Substitutions in a minibinder for a pyridoxamine 5'-phosphate oxidase domain protein

The target is a Desulfovibrionaceae protein containing a pyridoxamine 5'-phosphate oxidase N-terminal domain. Its site combines largely hydrophobic strand and helix surfaces with polar, glycine-containing loops.

Target sequence: MTDTAQLSSCQELISKQNILVLATQGKDGVHTSLMAYANSADCREIYMVSGKGSQKWQNLLQNPQVSLLIDDREGKIPGKRHKIKALTVKGTFSPVASETEIKMITDAIAETAPSIAAVFSGPGNSIIRISLESFQMLNGPQDSFYIEL

Starting binder, 94 residues: VSYEPYMSPDVPRILVALSRALRARFPERADELADLVLLARQDDSGEFHGRVLIAFMRTLRARLSPEQARRVRDEARRELTPEQRAILDRAARQ

Predicted structure:
Amino acid sequence: MTDTAQLSSCQELISKQNILVLATQGKDGVHTSLMAYANSADCREIYMVSGKGSQKWQNLLQNPQVSLLIDDREGKIPGKRHKIKALTVKGTFSPVASETEIKMITDAIAETAPSIAAVFSGPGNSIIRISLESFQMLNGPQDSFYIEL
Amino acid sequence: VSYEPYMSPDVPRILVALSRALRARFPERADELADLVLLARQDDSGEFHGRVLIAFMRTLRARLSPEQARRVRDEARRELTPEQRAILDRAARQ
């Protein structure tokens, strides 16, 4: 599989799924959260929303490095694990502070993730913006690859 | 909009009830609101869930007729306590 085909398969999984596991780290250790997300059109950023009082938000303020797990295991019957795609994504959090940035992100995802976009608009909500840095794909037990972005 | 009335720890229960009611009454419309259901299931703060509740109710008004939205609310109310129903009814007026 070429580098272009490998990148496309990661982007397809990111675009096709709608939940991920976010791993964050703070002073009290590692925390995982199940998150609804949207992605940028080029799949170079992932957006989530959180309240500022959440453990994941506090962890991100202490350590912006994250790991994301995106997979398609939903609804699989026992014995079908060889068909599961699992994507581990390394990335870095950066805050979205300005109304201009909030509007740009909201507009960019409004068609594909309108409910997430709607929640961005309230005061007190915080956009979790992750710049994606690498992909590790496991496409069943026999097919794996790694991409540095 | 003030989210203070919706800061109750019972709001996640209300969101689950609404999600079930929507799937039971209008399953094809539940897929259109799938992101709101996912947001309701996030492990987050009460303030966040209050914001999701308001967004959920506004989306129901935008996408369902007033009669359809009422049927979803009536179905959800069946599994709620009187205190939870009061929160839902207030949210429905937003």
């Amino acid at each position: 599989m070429t580098d272009t085909a490998q990148l496309s398969s990661c982007q397809e999984l990111i675009s096709k799924q709608n939940i991920l596991v976010l791993a964050t780290q703070g002073k009290d250790g590692v925390h995982t959260s199940l998150m609804a997300y949207a992605n940028s059109a080029d799949c170079r950023e992932i957006y989530m929303v959180s309240g500022k009082g959440s453990q994941k938000w506090q962890n991100l303020l202490q350590n912006p490095q994250v790991s994301l797990l995106i997979d398609d295991r939903e609804g699989k019957i026992p014995g079908k694990r060889h068909k599961i795609k699992a994507l581990t994504v390394k990335g870095t959090f950066s805050p979205v502070a300005s109304e201009t940035e909030i509007k740009m992100i909201t507009d960019a995802i409004a068609e594909t993730a309108p409910s997430i976009a709607a929640v961005f608009s309230g005061p007190g909500n915080s956009i979790i913006r992750i710049s994606l840095e690498s992909f590790q794909m496991l496409n069943g037990p026999q097919d794996s690859f790694y991409i540095e972005l | 909009v003030s989210y203070e009335p919706y800061m109750s720890p019972d709001v996640p229960r209300i969101l689950v009830a609404l999600s079930r009611a929507l799937r039971a009454r209008f399953p094809e419309r539940a897929d259109e609101l799938a992101d709101l259901v996912l947001l309701a299931r996030q492990d987050d703060s009460g303030e966040f869930h209050g914001r999701v509740l308001i967004a959920f109710m506004r989306t129901l008004r935008a996408r369902l007729s007033p009669e359809q939205a009422r049927r979803v609310r009536d179905e959800a109310r069946r599994e709620l306590t009187p205190e939870q129903r009061a929160i839902l009814d207030r949210a429905a007026r937003q």

All structures and outcomes here are model predictions, untested by experiment. Each variant is compared with the reference, the best design so far.

We begin with A55L/R63I, in the binder's third helix, where A55 grazes target V119 and R63 grazes target P114. The binder bearing both is predicted to stick worse than the reference. It cannot be placed confidently, so contacts offer no explanation.

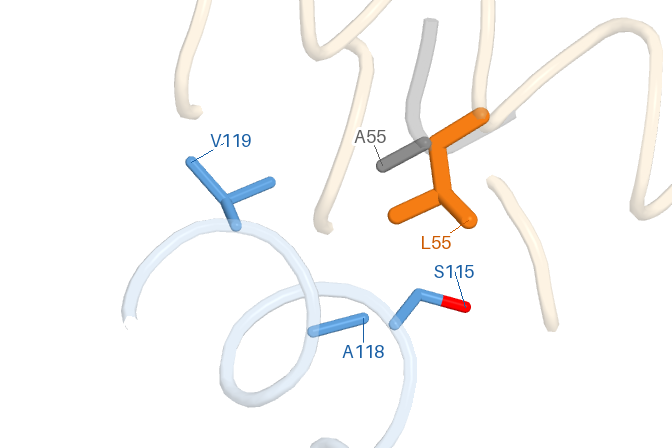
A55L near target S115, A118 and V119, with the old side chain gray, the new orange and target residues blue. Dashes in these pictures mark polar contacts in a single prediction; only those that persist from model to model count as bonds in the text.

F48I, in the same helix, replaces a ring resting against target V49 and S50. Where it is made, predicted affinity slips. I48 meets target G51 instead, and binder D44 loses its hydrogen bonds to target S50 and G51. Isoleucine's branch near the backbone may disturb the neighboring loop.

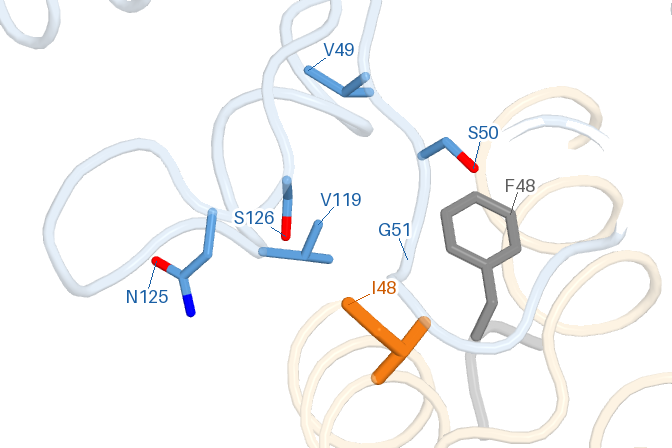
F48I near target V49, S50 and G51.

L36R/Q42M changes second-helix L36, which lies against target S115, and loop residue Q42, which touches target M35 and hydrogen-bonds to the target's V49 backbone. Introduced together, they severely impair modelled binding. No reliable pose emerges, and either the added charge or the lost amide could be responsible.

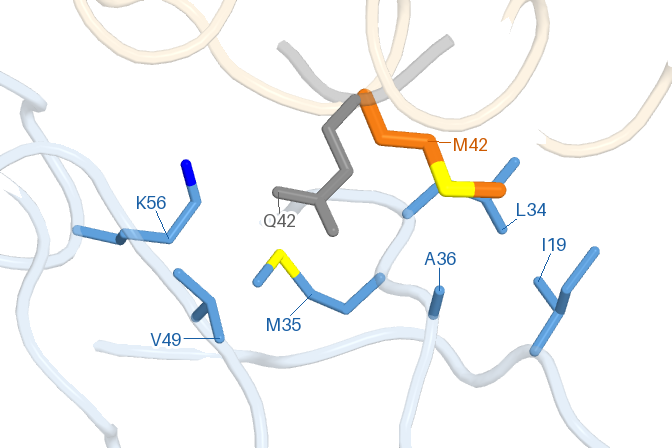
Q42M near target M35, V49 and K56.

In D35N/D44L, second-helix D35 only brushes target A113 and S115, whereas loop residue D44 hydrogen-bonds to target S50 and G51 and forms a salt bridge with target K56. The variant shows a computed loss in affinity. Its placement is uncertain, but leucine's inability to make those polar bonds may contribute.

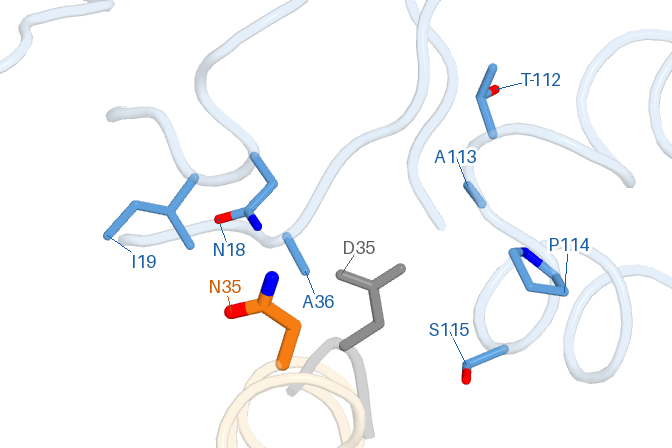
D35N near target A113 and S115.

D44N alone changes that aspartate beside target S50, G51 and K56 into a similarly sized amide. The prediction is that it binds worse. N44 keeps only the bond to the target's G51 backbone, suggesting that the negative charge matters.

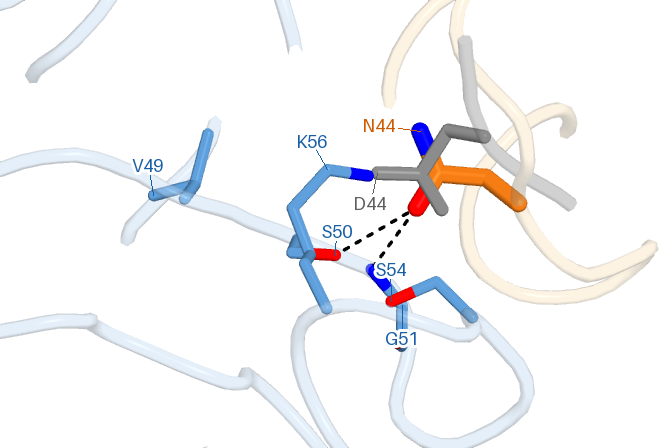
D44N near target S50, G51 and K56.

D43N/E67D alters loop residue D43, whose backbone hydrogen-bonds to target K56, and fourth-helix E67, which has no lasting contact. This binder is expected to stick far worse than the reference. It has no dependable pose, and the old contacts do not explain the loss, since asparagine retains the backbone.

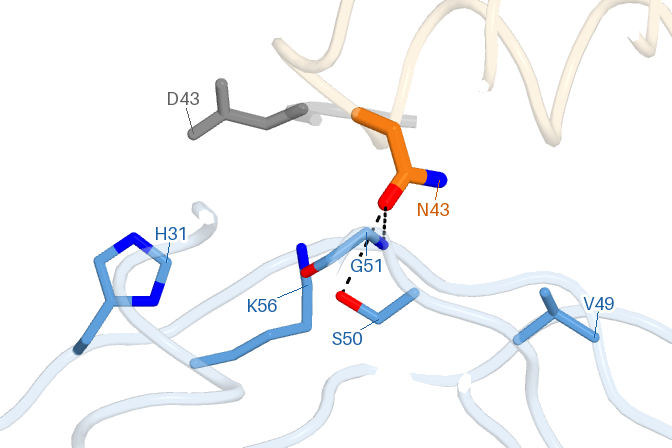
D43N near target G51 and K56.

D44K/R63M reverses the charge facing target K56 and replaces the arginine skimming target P114. With these substitutions, predicted affinity falls steeply, and no convincing complex results. Repulsion between the lysines is plausible and fits the milder losses with neutral residues at binder position 44, though R63M may contribute.

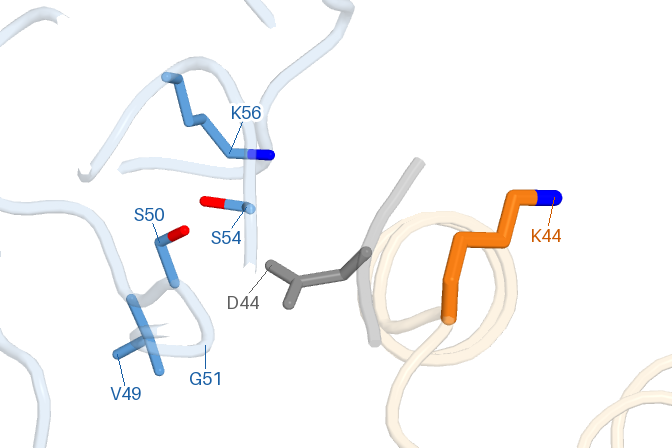
D44K near target S50 and K56.

F48L/R51P changes two third-helix residues: F48, against target V49 and S50, and R51, which touches target G124 and hydrogen-bonds to the target's P123 backbone. When introduced, the pair improves modelled binding, and this variant becomes the reference. L48 keeps both partners, while P51 just reaches target V119. Binder Q42 gains target L34, and binder D44 trades its bonds to target S50 and G51 for contacts with S54 and Q55. The loop may sit better, but neither substitution can be credited alone.

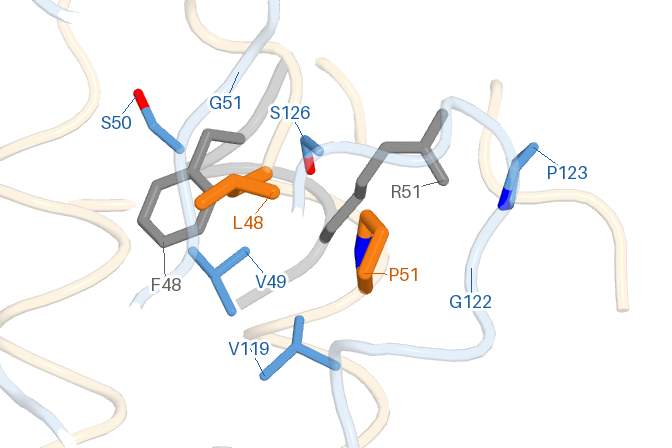
F48L/R51P near target V49, S50, V119 and P123.

D35P/L38V lies in the second helix, where D35 now rests on target A36 and L38 on target L34, M35 and A36. The variant shows a computed gain in affinity and is carried forward. P35 meets target I116, V38 adds target I19 to leucine's partners, and binder L39 regains target A36. Together, two compact nonpolar residues probably fit this hydrophobic patch more closely.

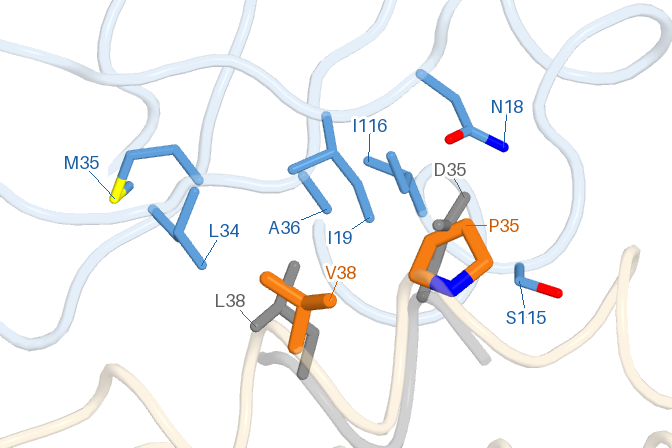
D35P/L38V near target I19, A36 and I116.

L48Q puts an amide where leucine contacts target V49, S50 and N125. It is predicted to bind about the same, so the reference keeps leucine. Q48 hydrogen-bonds to target N125 and the target's P123 backbone, which may offset the lost packing.

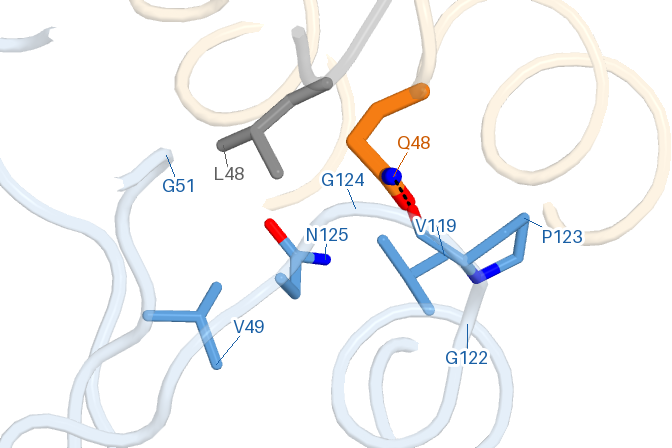
L48Q near target V49, P123 and N125.

L36K/V38A replaces the leucine against target S115 and shortens the valine against target I19, L34, M35 and A36. The binder bearing them is expected to stick far worse than the reference. Without a trustworthy pose, lost nonpolar packing at either position is only a likely cause.

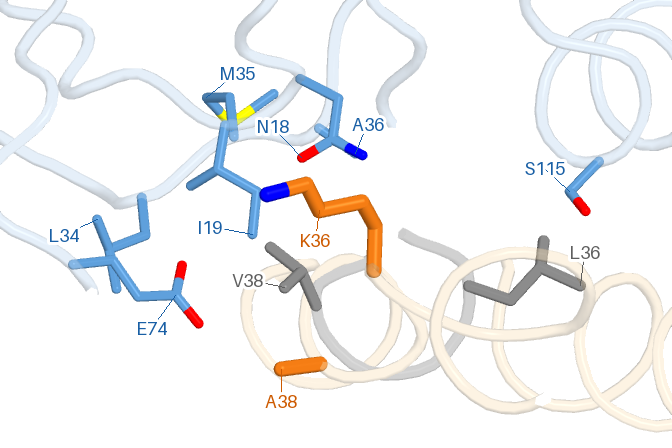
L36K/V38A superimposed on the reference pose, near target I19, M35 and S115.

L36S alone puts a small polar residue in place of the leucine touching target S115. Where it is made, predicted affinity drops sharply, and the binder cannot be reliably positioned. As with arginine and lysine here, the loss suggests a need for leucine's hydrophobic bulk, whether against the target or within the binder's fold.

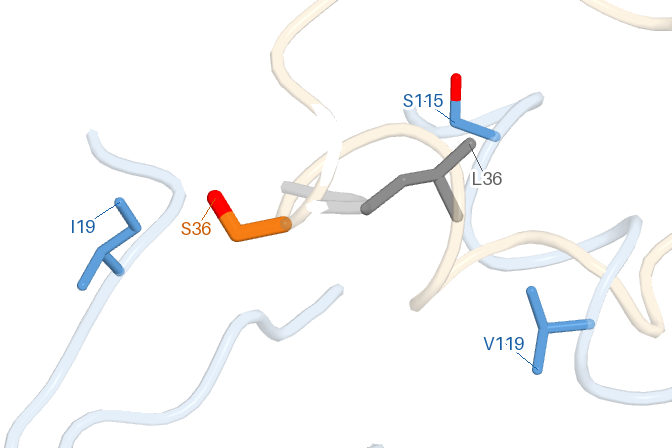
L36S superimposed on the reference pose, near target S115 and V119.

D43E lengthens a loop side chain that now only grazes target G51. It improves modelled binding and joins the reference. E43 lies against target S54 and hydrogen-bonds to the target's Q55 backbone, while binder D31, Q42 and D44 gain hydrogen bonds to target N18, V49 and G53, respectively. Although binder D44 gives up target Q55, the extra methylene apparently helps the loop settle.

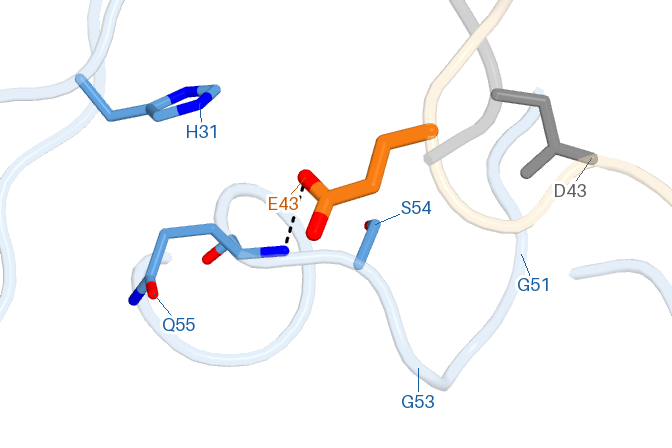
D43E near target G51, S54 and Q55.

Q42M, now alone, replaces a glutamine that touches target M35 and hydrogen-bonds to the target's K56 and V49 backbone. The result is a large computed loss in affinity. M42 still touches target M35 but makes neither bond, so the amide seems to be what counts.

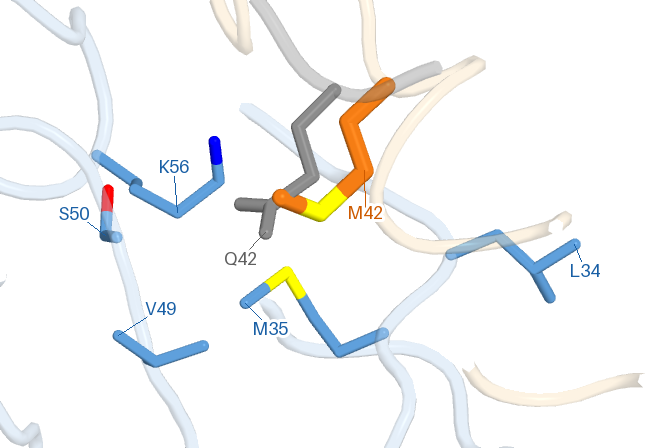
Q42M near target M35, V49 and K56.

E32Y/P35M enlarges two second-helix residues: E32, which brushes target N18 and S115, and P35, which contacts target N18, A36 and I116. This variant is predicted to bind far worse. Methionine keeps proline's partners and the tyrosine's backbone bonds to target S115, but binder D31 and Q42 lose their bonds to target N18 and K56. Added bulk at either position may shift the helix.

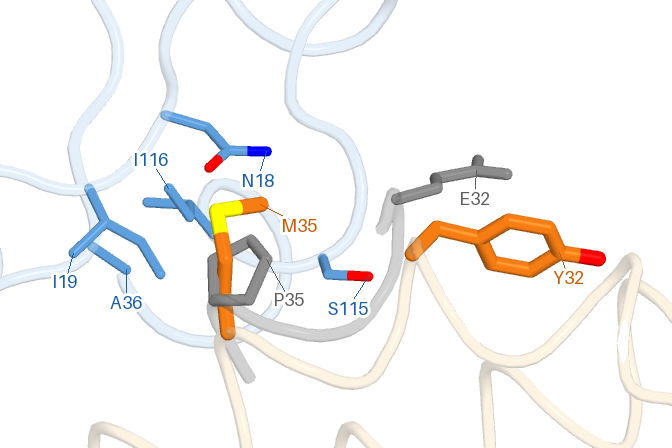
E32Y/P35M near target N18, S115 and I116.

L39W, also in the second helix, replaces a leucine seated against target A36, V49 and V119. The binder bearing it is expected to stick far worse than the reference. W39 adds target I116 and F120, but binder V38 loses target A36, and binder Q42 loses target M35 and V49. The large ring probably gains contacts by displacing its neighbors.

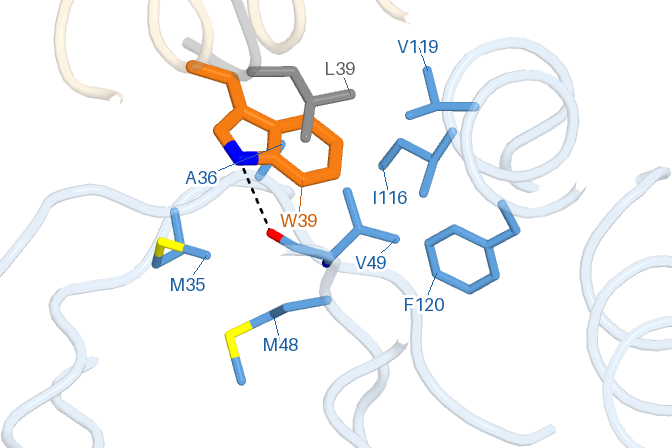
L39W near target V49, I116, V119 and F120.

The best design overall is D35P/L38V/D43E/F48L/R51P, which has a confidently modelled interface and is predicted to bind far better than the start.

Final sequence: VSYEPYMSPDVPRILVALSRALRARFPERADELAPLVVLARQEDSGELHGPVLIAFMRTLRARLSPEQARRVRDEARRELTPEQRAILDRAARQ

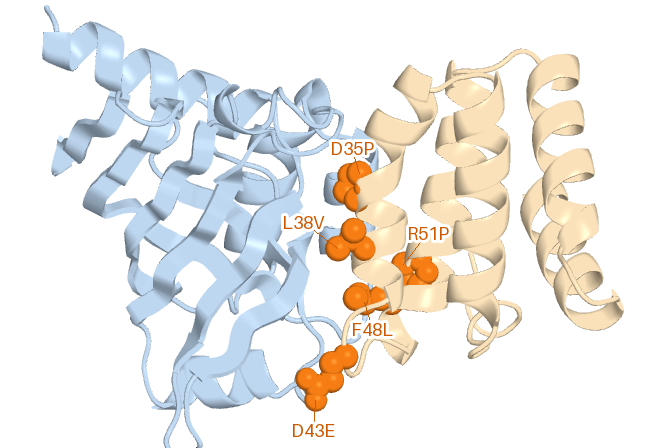
The final complex, with the target pale blue, the binder pale orange and side chains differing from the start as orange spheres.

The predictions favor a nonpolar helix face followed by a polar loop. On the binder's helix, compact P35 and V38 join L36 and L39 to cover target I19, L34 to A36, V49, S115, I116 and V119. In the binder's loop, they favor glutamine at 42, bonding to target V49 and K56, and glutamate at 43 and aspartate at 44, facing target G53 to Q55. Binder position 48 accepts leucine or glutamine, at least alongside proline at 51.

In the binder, the predictions argue against polar or charged residues at 36, tryptophan at 39, added bulk at 32 and 35 together, isoleucine at 48, and loss of the amide at 42 or the negative charge at 44. New contacts appear to be worth little when they cost the loop its hold on the target.